The target is the lysozyme inhibitor LprI family protein from Desulfovibrio sp., possibly just one domain of it.

Target sequence: SGGVTTEMLGCLQQAYEYWDARLNTNYKKARQACKSSSDPKACSDKLLKGQRAWVQYKKAFTDLVQLPNEGGSMARLNSMSFLTGETRKQALLLGQIAGE

Starting antibody Fv, with heavy (HC) and light (LC) chains each numbered sequentially: VH: EVQLQQSGAELVRPGASVKLSCTASGFDIKYSRMHWVKQRPEQGLEWIGRINPIDGRIRYAPKFQDKATITADTSSNTAYLQLSSLTSEDTAVYYCTRLAESPAEGVGYWGQGTTLTVSS VL: DIQMTQTTSSLSASLGDRVTISCRASQDIDFSLNWYQQKPDGTVKLLIYYDDHLESGVPSRFSGSGSGTDYSLTISNLEQEDIATYFCQQYYSYPFTFGGGTKVEIK

Predicted structure:
Amino acid sequence: SGGVTTEMLGCLQQAYEYWDARLNTNYKKARQACKSSSDPKACSDKLLKGQRAWVQYKKAFTDLVQLPNEGGSMARLNSMSFLTGETRKQALLLGQIAGE
Amino acid sequence: EVQLQQSGAELVRPGASVKLSCTASGFDIKYSRMHWVKQRPEQGLEWIGRINPIDGRIRYAPKFQDKATITADTSSNTAYLQLSSLTSEDTAVYYCTRLAESPAEGVGYWGQGTTLTVSS
Amino acid sequence: DIQMTQTTSSLSASLGDRVTISCRASQDIDFSLNWYQQKPDGTVKLLIYYDDHLESGVPSRFSGSGSGTDYSLTISNLEQEDIATYFCQQYYSYPFTFGGGTKVEIK
Repeated sequence: SGGVTTEMLGCLQQAYEYWDARLNTNYKKARQACKSSSDPKACSDKLLKGQRAWVQYKKAFTDLVQLPNEGGSMARLNSMSFLTGETRKQALLLGQIAGE
Repeated sequence: EVQLQQSGAELVRPGASVKLSCTASGFDIKYSRMHWVKQRPEQGLEWIGRINPIDGRIRYAPKFQDKATITADTSSNTAYLQLSSLTSEDTAVYYCTRLAESPAEGVGYWGQGTTLTVSS
Repeated sequence: DIQMTQTTSSLSASLGDRVTISCRASQDIDFSLNWYQQKPDGTVKLLIYYDDHLESGVPSRFSGSGSGTDYSLTISNLEQEDIATYFCQQYYSYPFTFGGGTKVEIK
């Protein structure tokens, strides 16, 4: 690849894809855990509501973190770094909810 | 109100190229993975590929890798599909769509479709 | 590539009937399955995502179920407006693939 910025962006994109996949896997596990709970519908409804709220949070703050450098390569680095970090944190939380 | 408005029908000759457009309203495409799907009556629905505008990553189905070019312009909120070296096999309806591809983002919107006819 | 099979290409049912449409994946897709409705005019909309999540605004008579390789869409009380072709679609791995569709008609 090109210079340092290009290499960093490539690494972040790979990490994001990894943690996005982990998030989806852990959400599936949490959904499965809901099916054996005492109120499966309430469990799954709350899980979905929480995850949808997290998606809105992610989108809003991704937009905010790129604003100071909008249009440049630094804006893409900032947004990908934020997105990757938040996706990792949420994936881990969903794993904990699913039963550690 | 969310809408995906696609460009109008195209009648083109074999060997030409065409660029189809899909303009979103009601949401910002930079936060979405934008997909293109081909439909022929006898072939059903075929996924062409998608672009993630925020990171610039594009994925194509292998069948379309040398046929299609997907791009996006976040300033005009528009996704594009360019098809090259057109043949009769490219005659189809083409949909742009925001396919649901995660457990949490189930909001899948489809454009109205663009009919492409490749005829000599 | 993951092959998605809807063995029933068309079916006829009466208003009020319970209709079930089947979809089989060539490998385990771990609930990563959507159901779409295409009206005769070509309009497509999402009904069910992630196996059994009902999309906002979709009537509750639609439900999804399944696991592993076998999935189904159920319409509990068939209505005139449900005349359409129904497609399953997997998003477990690229390339995303669709079932061949099941056309539902009223007797």

All structures and binding effects here were computed rather than measured, so they may be mistaken.

## Variant 1

HC S102H/E105M came out behind the starting design in the prediction. Neither antibody settled into a reliable pose, so no contacts could explain what these CDR-H3 swaps did.

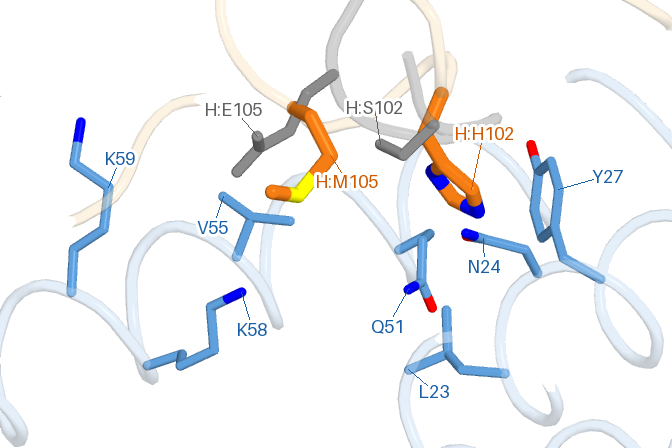
HC S102H/E105M with target Asn24, Tyr27, Val55 and Lys59, showing old side chains in gray, new ones in orange and target residues in blue. Dashes in these pictures mark polar contacts in a single prediction; the text counts only contacts that most of the models share.

## Variant 2

HC Y31H/R57L was predicted to strengthen binding greatly and became the incumbent. A well-defined pose emerged. HC His31, in CDR-H1, lay against target Lys59, Thr62 and Asp63, hydrogen-bonding to the last. HC Leu57, in CDR-H2, rested on target Gln13 and Glu17. Both side chains were smaller than their predecessors and may have fitted more easily, but the credit could not be divided.

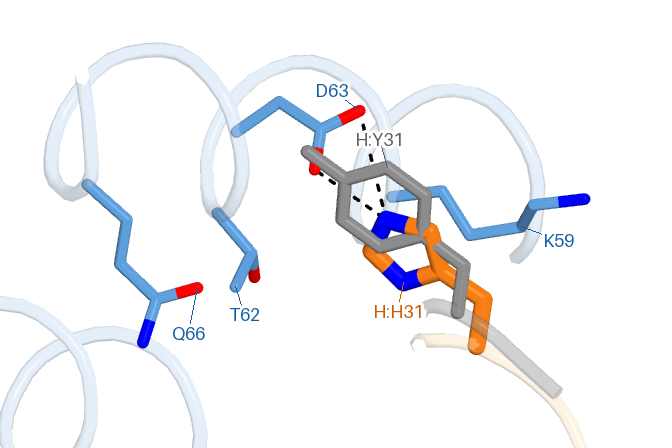
HC Y31H with target Lys59, Thr62, Asp63 and Gln66.

## Variant 3

With HC E101D/E105I and LC Y50R, predicted binding was sharply reduced. No dependable pose remained. In the incumbent, HC Glu101 had only grazed target Asn24, HC Glu105 had touched Val55, and LC Tyr50 in CDR-L2 had leaned on Lys28 and Arg31. An arginine facing those positive target residues was a plausible source of repulsion.

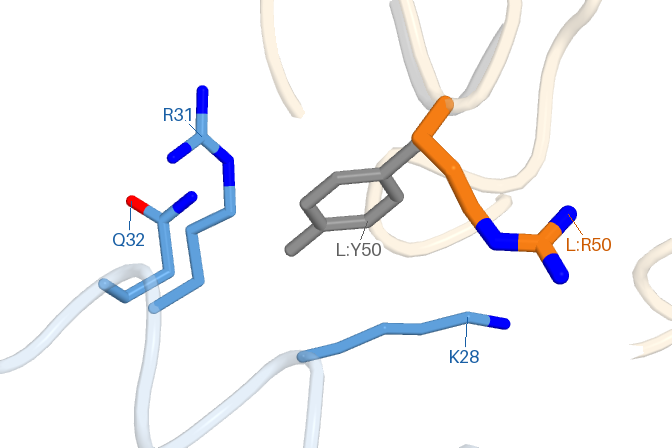
LC Y50R, laid onto the earlier design's pose, with target Lys28, Arg31 and Gln32.

## Variant 4

HC S32Y/D55F left predicted binding essentially unchanged, so the incumbent stayed. HC Tyr32 hydrogen-bonded to target Lys59, where serine had made no lasting contact. In CDR-H2, HC Phe55 removed a negative charge beside target Glu17 and extended the packing on Tyr16 and Met80 to Leu83. However, HC Arg33 and Arg50 lost their salt bridges to Glu17, perhaps cancelling the gains.

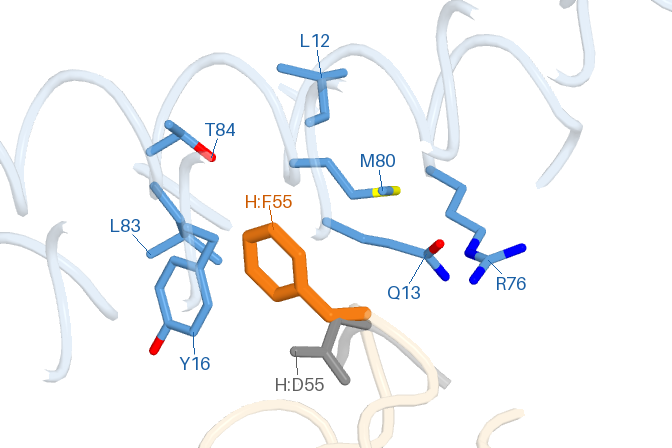
HC D55F with target Gln13, Tyr16, Met80 and Leu83.

## Variant 5

HC K30Q/L57P came out far behind in the prediction. HC Lys30 had formed a salt bridge with target Asp63 and a hydrogen bond with Gln66, whereas neutral glutamine hardly reached either. HC Pro57 gave up leucine's contacts with target Gln13 and Glu17 and may have distorted CDR-H2. Either loss could have mattered.

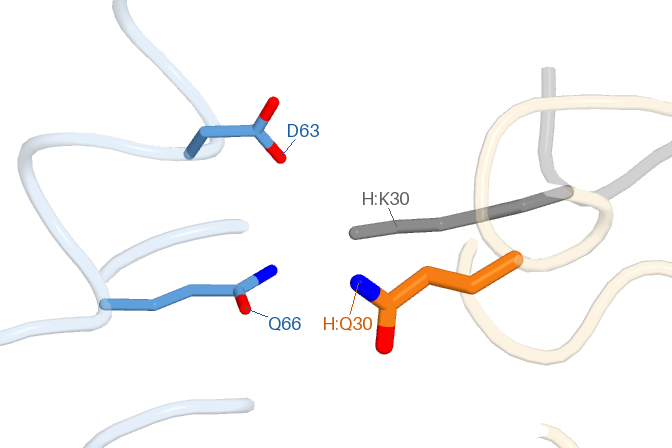
HC K30Q with target Asp63 and Gln66.

## Variant 6

Predicted binding was about the same with HC D55F/S102Q, and the incumbent held. HC Phe55 again reached target Leu83. HC Gln102 hydrogen-bonded to target Asp20, where the shorter serine had only brushed Asn24. Possibly offsetting this, HC Arg33 traded its Glu17 salt bridge for a hydrogen bond to target Tyr16, and HC Ala104 lost its backbone bond to target Arg52.

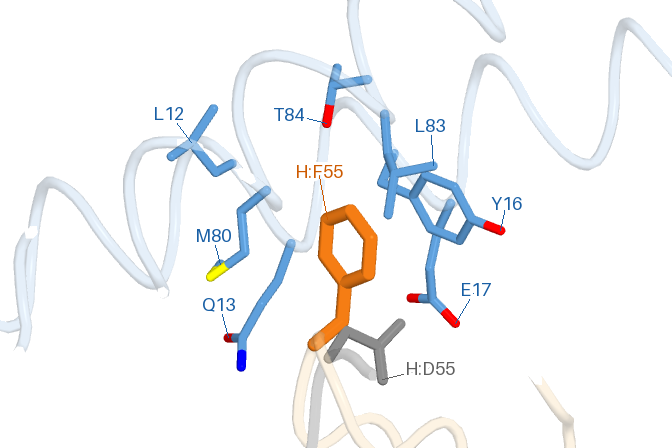
HC D55F with target Tyr16, Glu17, Met80 and Leu83.

## Variant 7

HC H31K/D55Q/S102T was predicted to weaken binding severely. The pose became uncertain, leaving no new contacts to read. HC His31 had sat against target Lys59 as well as Asp63, so a lysine there may have been repelled, although the other swaps could also have contributed.

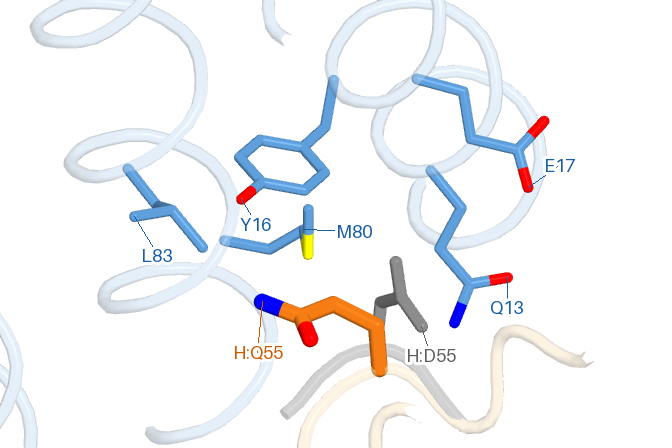
HC D55Q with target Gln13, Tyr16, Glu17 and Met80.

## Variant 8

HC H31Y/A104F fell far behind the incumbent in the prediction. In CDR-H3, HC Phe104 kept alanine's contact with target Gln51 and added Leu23, Tyr27 and Val55, a sensible setting for an aromatic ring. But HC Tyr31 held only target Asp63, losing Lys59 and Thr62, and the HC Arg33 salt bridge to Glu17 disappeared. Those losses may have outweighed the new packing.

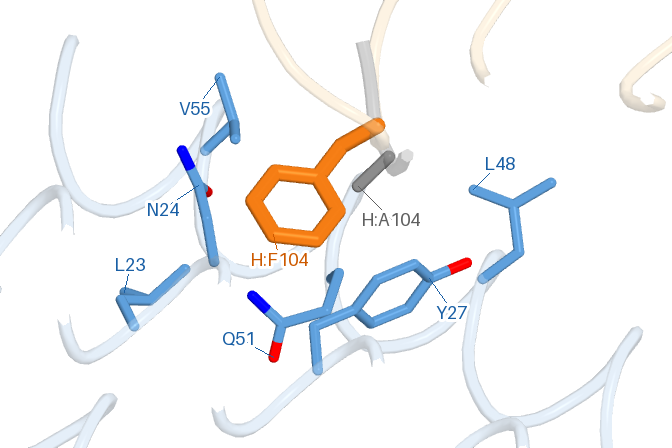
HC A104F with target Leu23, Tyr27, Gln51 and Val55.

## Variant 9

LC F31L/Y50L/D52S made no real difference to predicted binding and was not kept. LC Leu31 touched target Gln32 as phenylalanine had. LC Leu50 stayed on target Lys28 while exchanging Arg31 for Tyr27, and LC Ser52 turned a salt bridge with Arg31 into a hydrogen bond. This edge seemed to tolerate smaller, uncharged replacements.

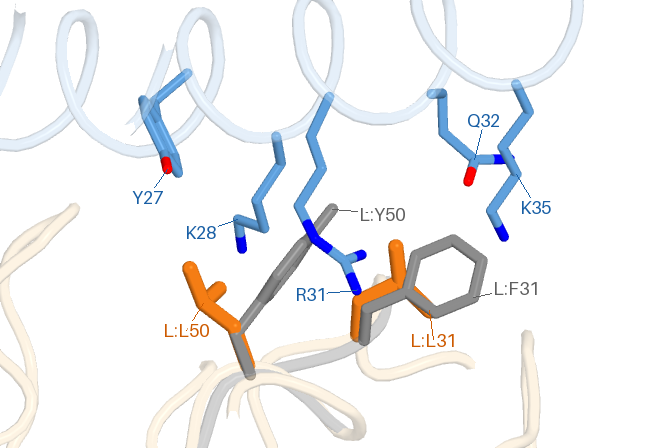
LC F31L/Y50L with target Tyr27, Lys28, Arg31 and Gln32.

## Variant 10

For HC H31R/P103I, predicted binding was greatly reduced. The antibody no longer had a convincing pose. HC Pro103 had nestled against target Asn24, Tyr27 and Lys28, and its ring may have held CDR-H3 in shape. HC Arg31 also brought positive charge to a position beside target Lys59, so there were two suspects.

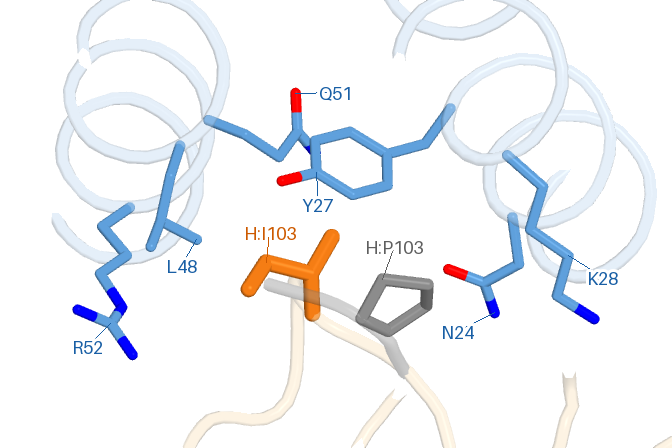
HC P103I, laid onto the earlier design's pose, with target Asn24, Tyr27 and Lys28.

## Variant 11

HC H31Y with LC F31G came out behind in the prediction. This time HC Tyr31 retained histidine's contacts, so its own interactions did not explain the drop. LC Gly31, in CDR-L1, lost the packing on target Gln32, and neighbouring LC Ser32 lost its hydrogen bond to target Lys28. Glycine may have loosened that loop.

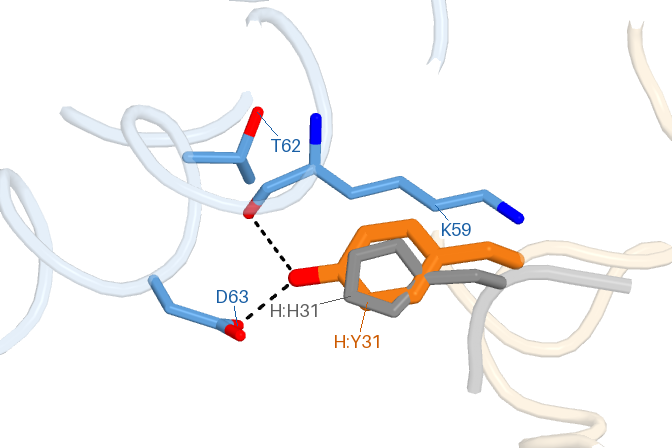
HC H31Y with target Lys59, Thr62 and Asp63.

## Variant 12

HC K30R/S102L plus LC S32Y was predicted to weaken binding substantially. The pose shifted. HC Arg30 kept the bond to target Gln66 but not the Asp63 salt bridge. HC Leu102 met target Tyr27, while LC Tyr32 replaced serine's hydrogen bond with packing on Tyr27, Lys28 and Arg31. New salt bridges formed elsewhere, but those from HC Arg33 and Arg50 to target Glu17 broke. The added bulk may have displaced the antibody.

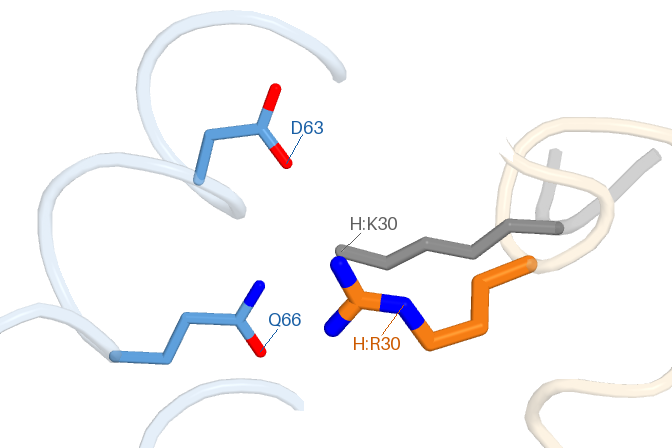
HC K30R with target Asp63 and Gln66.

## Variant 13

The prediction put HC K30G/P103V with LC Y50F far behind. No trustworthy pose was found. Glycine could not supply the HC Lys30 salt bridge to target Asp63, and valine lacked the rigid ring of HC Pro103. LC Phe50 removed only a hydroxyl, making it the mildest swap chemically, though none was tested alone.

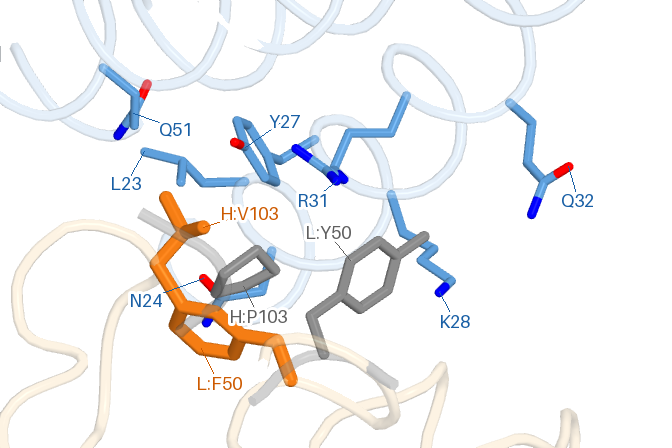
HC P103V and LC Y50F with target Asn24, Tyr27, Lys28 and Arg31.

## Variant 14

Predicted binding was much reduced by HC I54V/S102K. HC Lys102 formed a salt bridge with target Asp20, but in a shifted pose. HC Val54 touched target Gln13 instead of isoleucine's partners, Thr62 and Leu83, while HC Lys30 and His31 lost their bonds to Asp63. The new charge pair apparently could not compensate for that disruption.

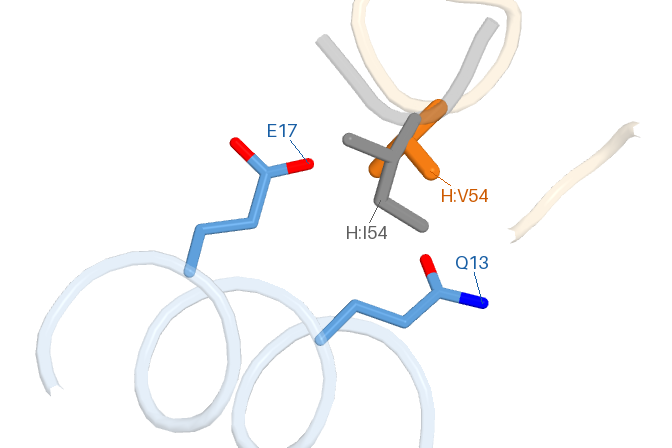
HC I54V with target Gln13 and Glu17, the old binder laid onto the new pose.

## Variant 15

HC D55F/S102Q/A104F came out ahead in the prediction and became the incumbent. HC Phe55 covered target Tyr16, Met80 and Leu83, and HC Gln102 hydrogen-bonded to Asp20. HC Phe104 packed against target Leu23, Tyr27, Gln51 and Val55, keeping the backbone bond to Arg52. The gain came despite HC Arg33 and Arg50 losing their Glu17 salt bridges. Variant 6 differed only in lacking A104F, so that swap made the difference in this background, probably by burying more nonpolar surface.

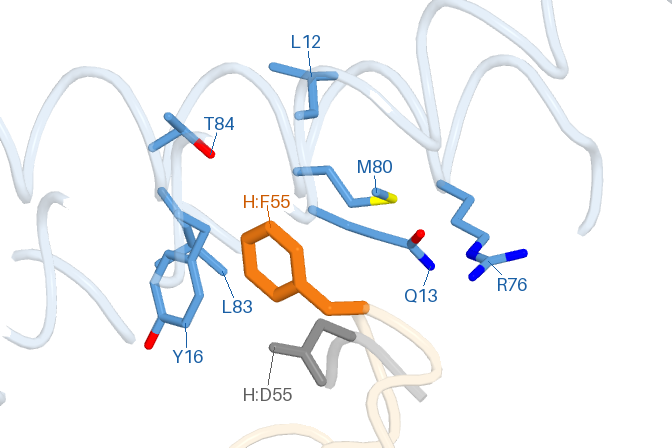
HC D55F with target Tyr16, Arg76, Met80 and Leu83.

## Variant 16

HC G56L with LC S32D was predicted to strengthen binding, and it took over as the incumbent. HC Leu56 lay against target Arg76, which glycine had scarcely touched. LC Asp32 turned serine's hydrogen bond with target Lys28 into a salt bridge. The backbones of HC Pro53 and LC Asp30 also gained bonds to Arg76 and Lys28, respectively. Either swap, or both, could have been responsible.

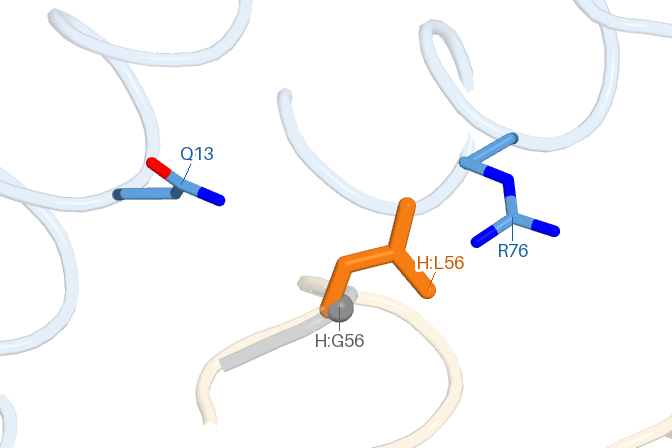
HC G56L with target Gln13 and Arg76.

## Variant 17

With HC F55S/L57F, predicted binding was reduced. HC Ser55 hydrogen-bonded to target Glu17 but abandoned Tyr16, Met80 and Leu83. HC Phe57 kept contact with target Glu17 and lost Gln13. An exposed polar bond was probably poor compensation for uncovering a hydrophobic patch.

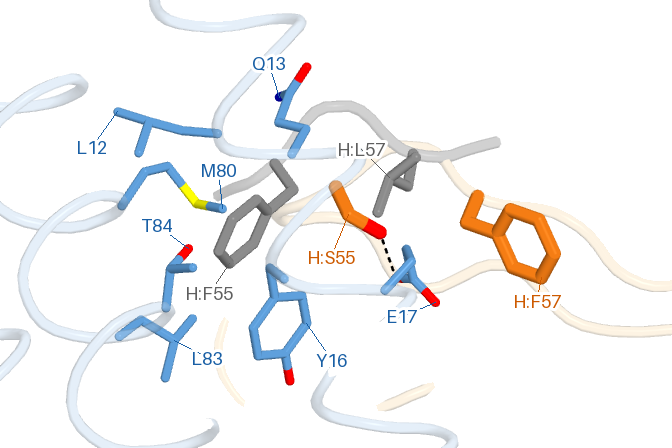
HC F55S/L57F with target Gln13, Tyr16, Glu17, Met80 and Leu83.

## Variant 18

HC R50K/L57I/Q102N came out level in the prediction, leaving the incumbent in place. HC Arg50 had by then only skimmed target Glu17, so little was lost when lysine made no stable contact. HC Ile57 matched leucine's packing. HC Asn102 lost the hydrogen bond that glutamine had been making to target Asn24, and HC Glu105 lost a salt bridge to target Lys59, without evident net cost.

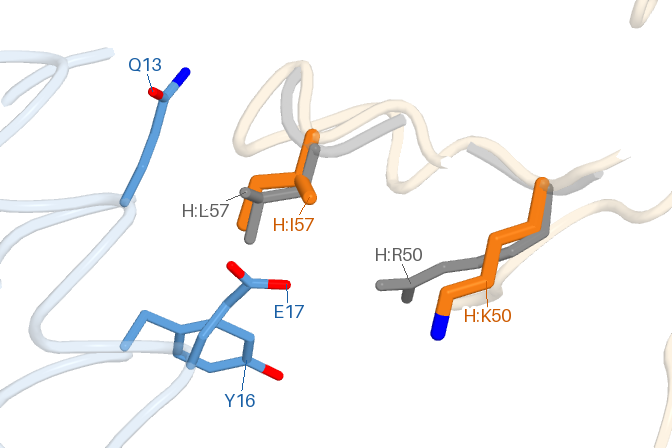
HC R50K/L57I with target Gln13, Tyr16 and Glu17.

## The resulting design

Variant 16 was the best overall, far ahead of the start in the prediction and with a confidently modelled interface. It carried HC Y31H/D55F/G56L/R57L/S102Q/A104F and LC S32D.

Final sequence: VH: EVQLQQSGAELVRPGASVKLSCTASGFDIKHSRMHWVKQRPEQGLEWIGRINPIFLLIRYAPKFQDKATITADTSSNTAYLQLSSLTSEDTAVYYCTRLAEQPFEGVGYWGQGTTLTVSS VL: DIQMTQTTSSLSASLGDRVTISCRASQDIDFDLNWYQQKPDGTVKLLIYYDDHLESGVPSRFSGSGSGTDYSLTISNLEQEDIATYFCQQYYSYPFTFGGGTKVEIK

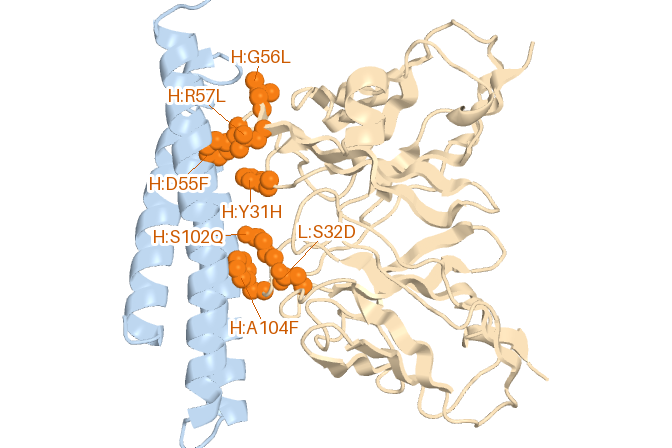
The whole final complex, with the target pale blue, the binder pale orange and side chains that differ from the start as orange spheres.

The predictions favored covering two hydrophobic patches on the target's helices. HC Phe104 took the one around Leu23, Tyr27 and Val55, with HC Pro103 alongside. HC Phe55 took Tyr16, Met80 and Leu83, supported by HC Ile54, although this phenylalanine brought a net gain only together with HC Phe104. Aliphatic side chains suited the neighbouring positions, with HC Leu56 on target Arg76 and leucine or isoleucine at HC 57.

Around those patches, the favored design offered complementary polar groups: HC Lys30 and His31 for target Asp63, HC Arg33 for Asp20, and HC Arg59 for Glu17. LC Asp30, Asp32 and Asp52 faced the target's positive Lys28 and Arg31, though the last aspartate appeared replaceable.

Variants fared poorly in the predictions when they replaced HC Lys30, His31 or Pro103, put serine at HC 55, or placed arginine at LC 50. Each of those swaps came with others, so they were cautions rather than isolated effects. Above all, the predictions favored adding contacts while preserving the pose, since new salt bridges did not rescue the variants that shifted it.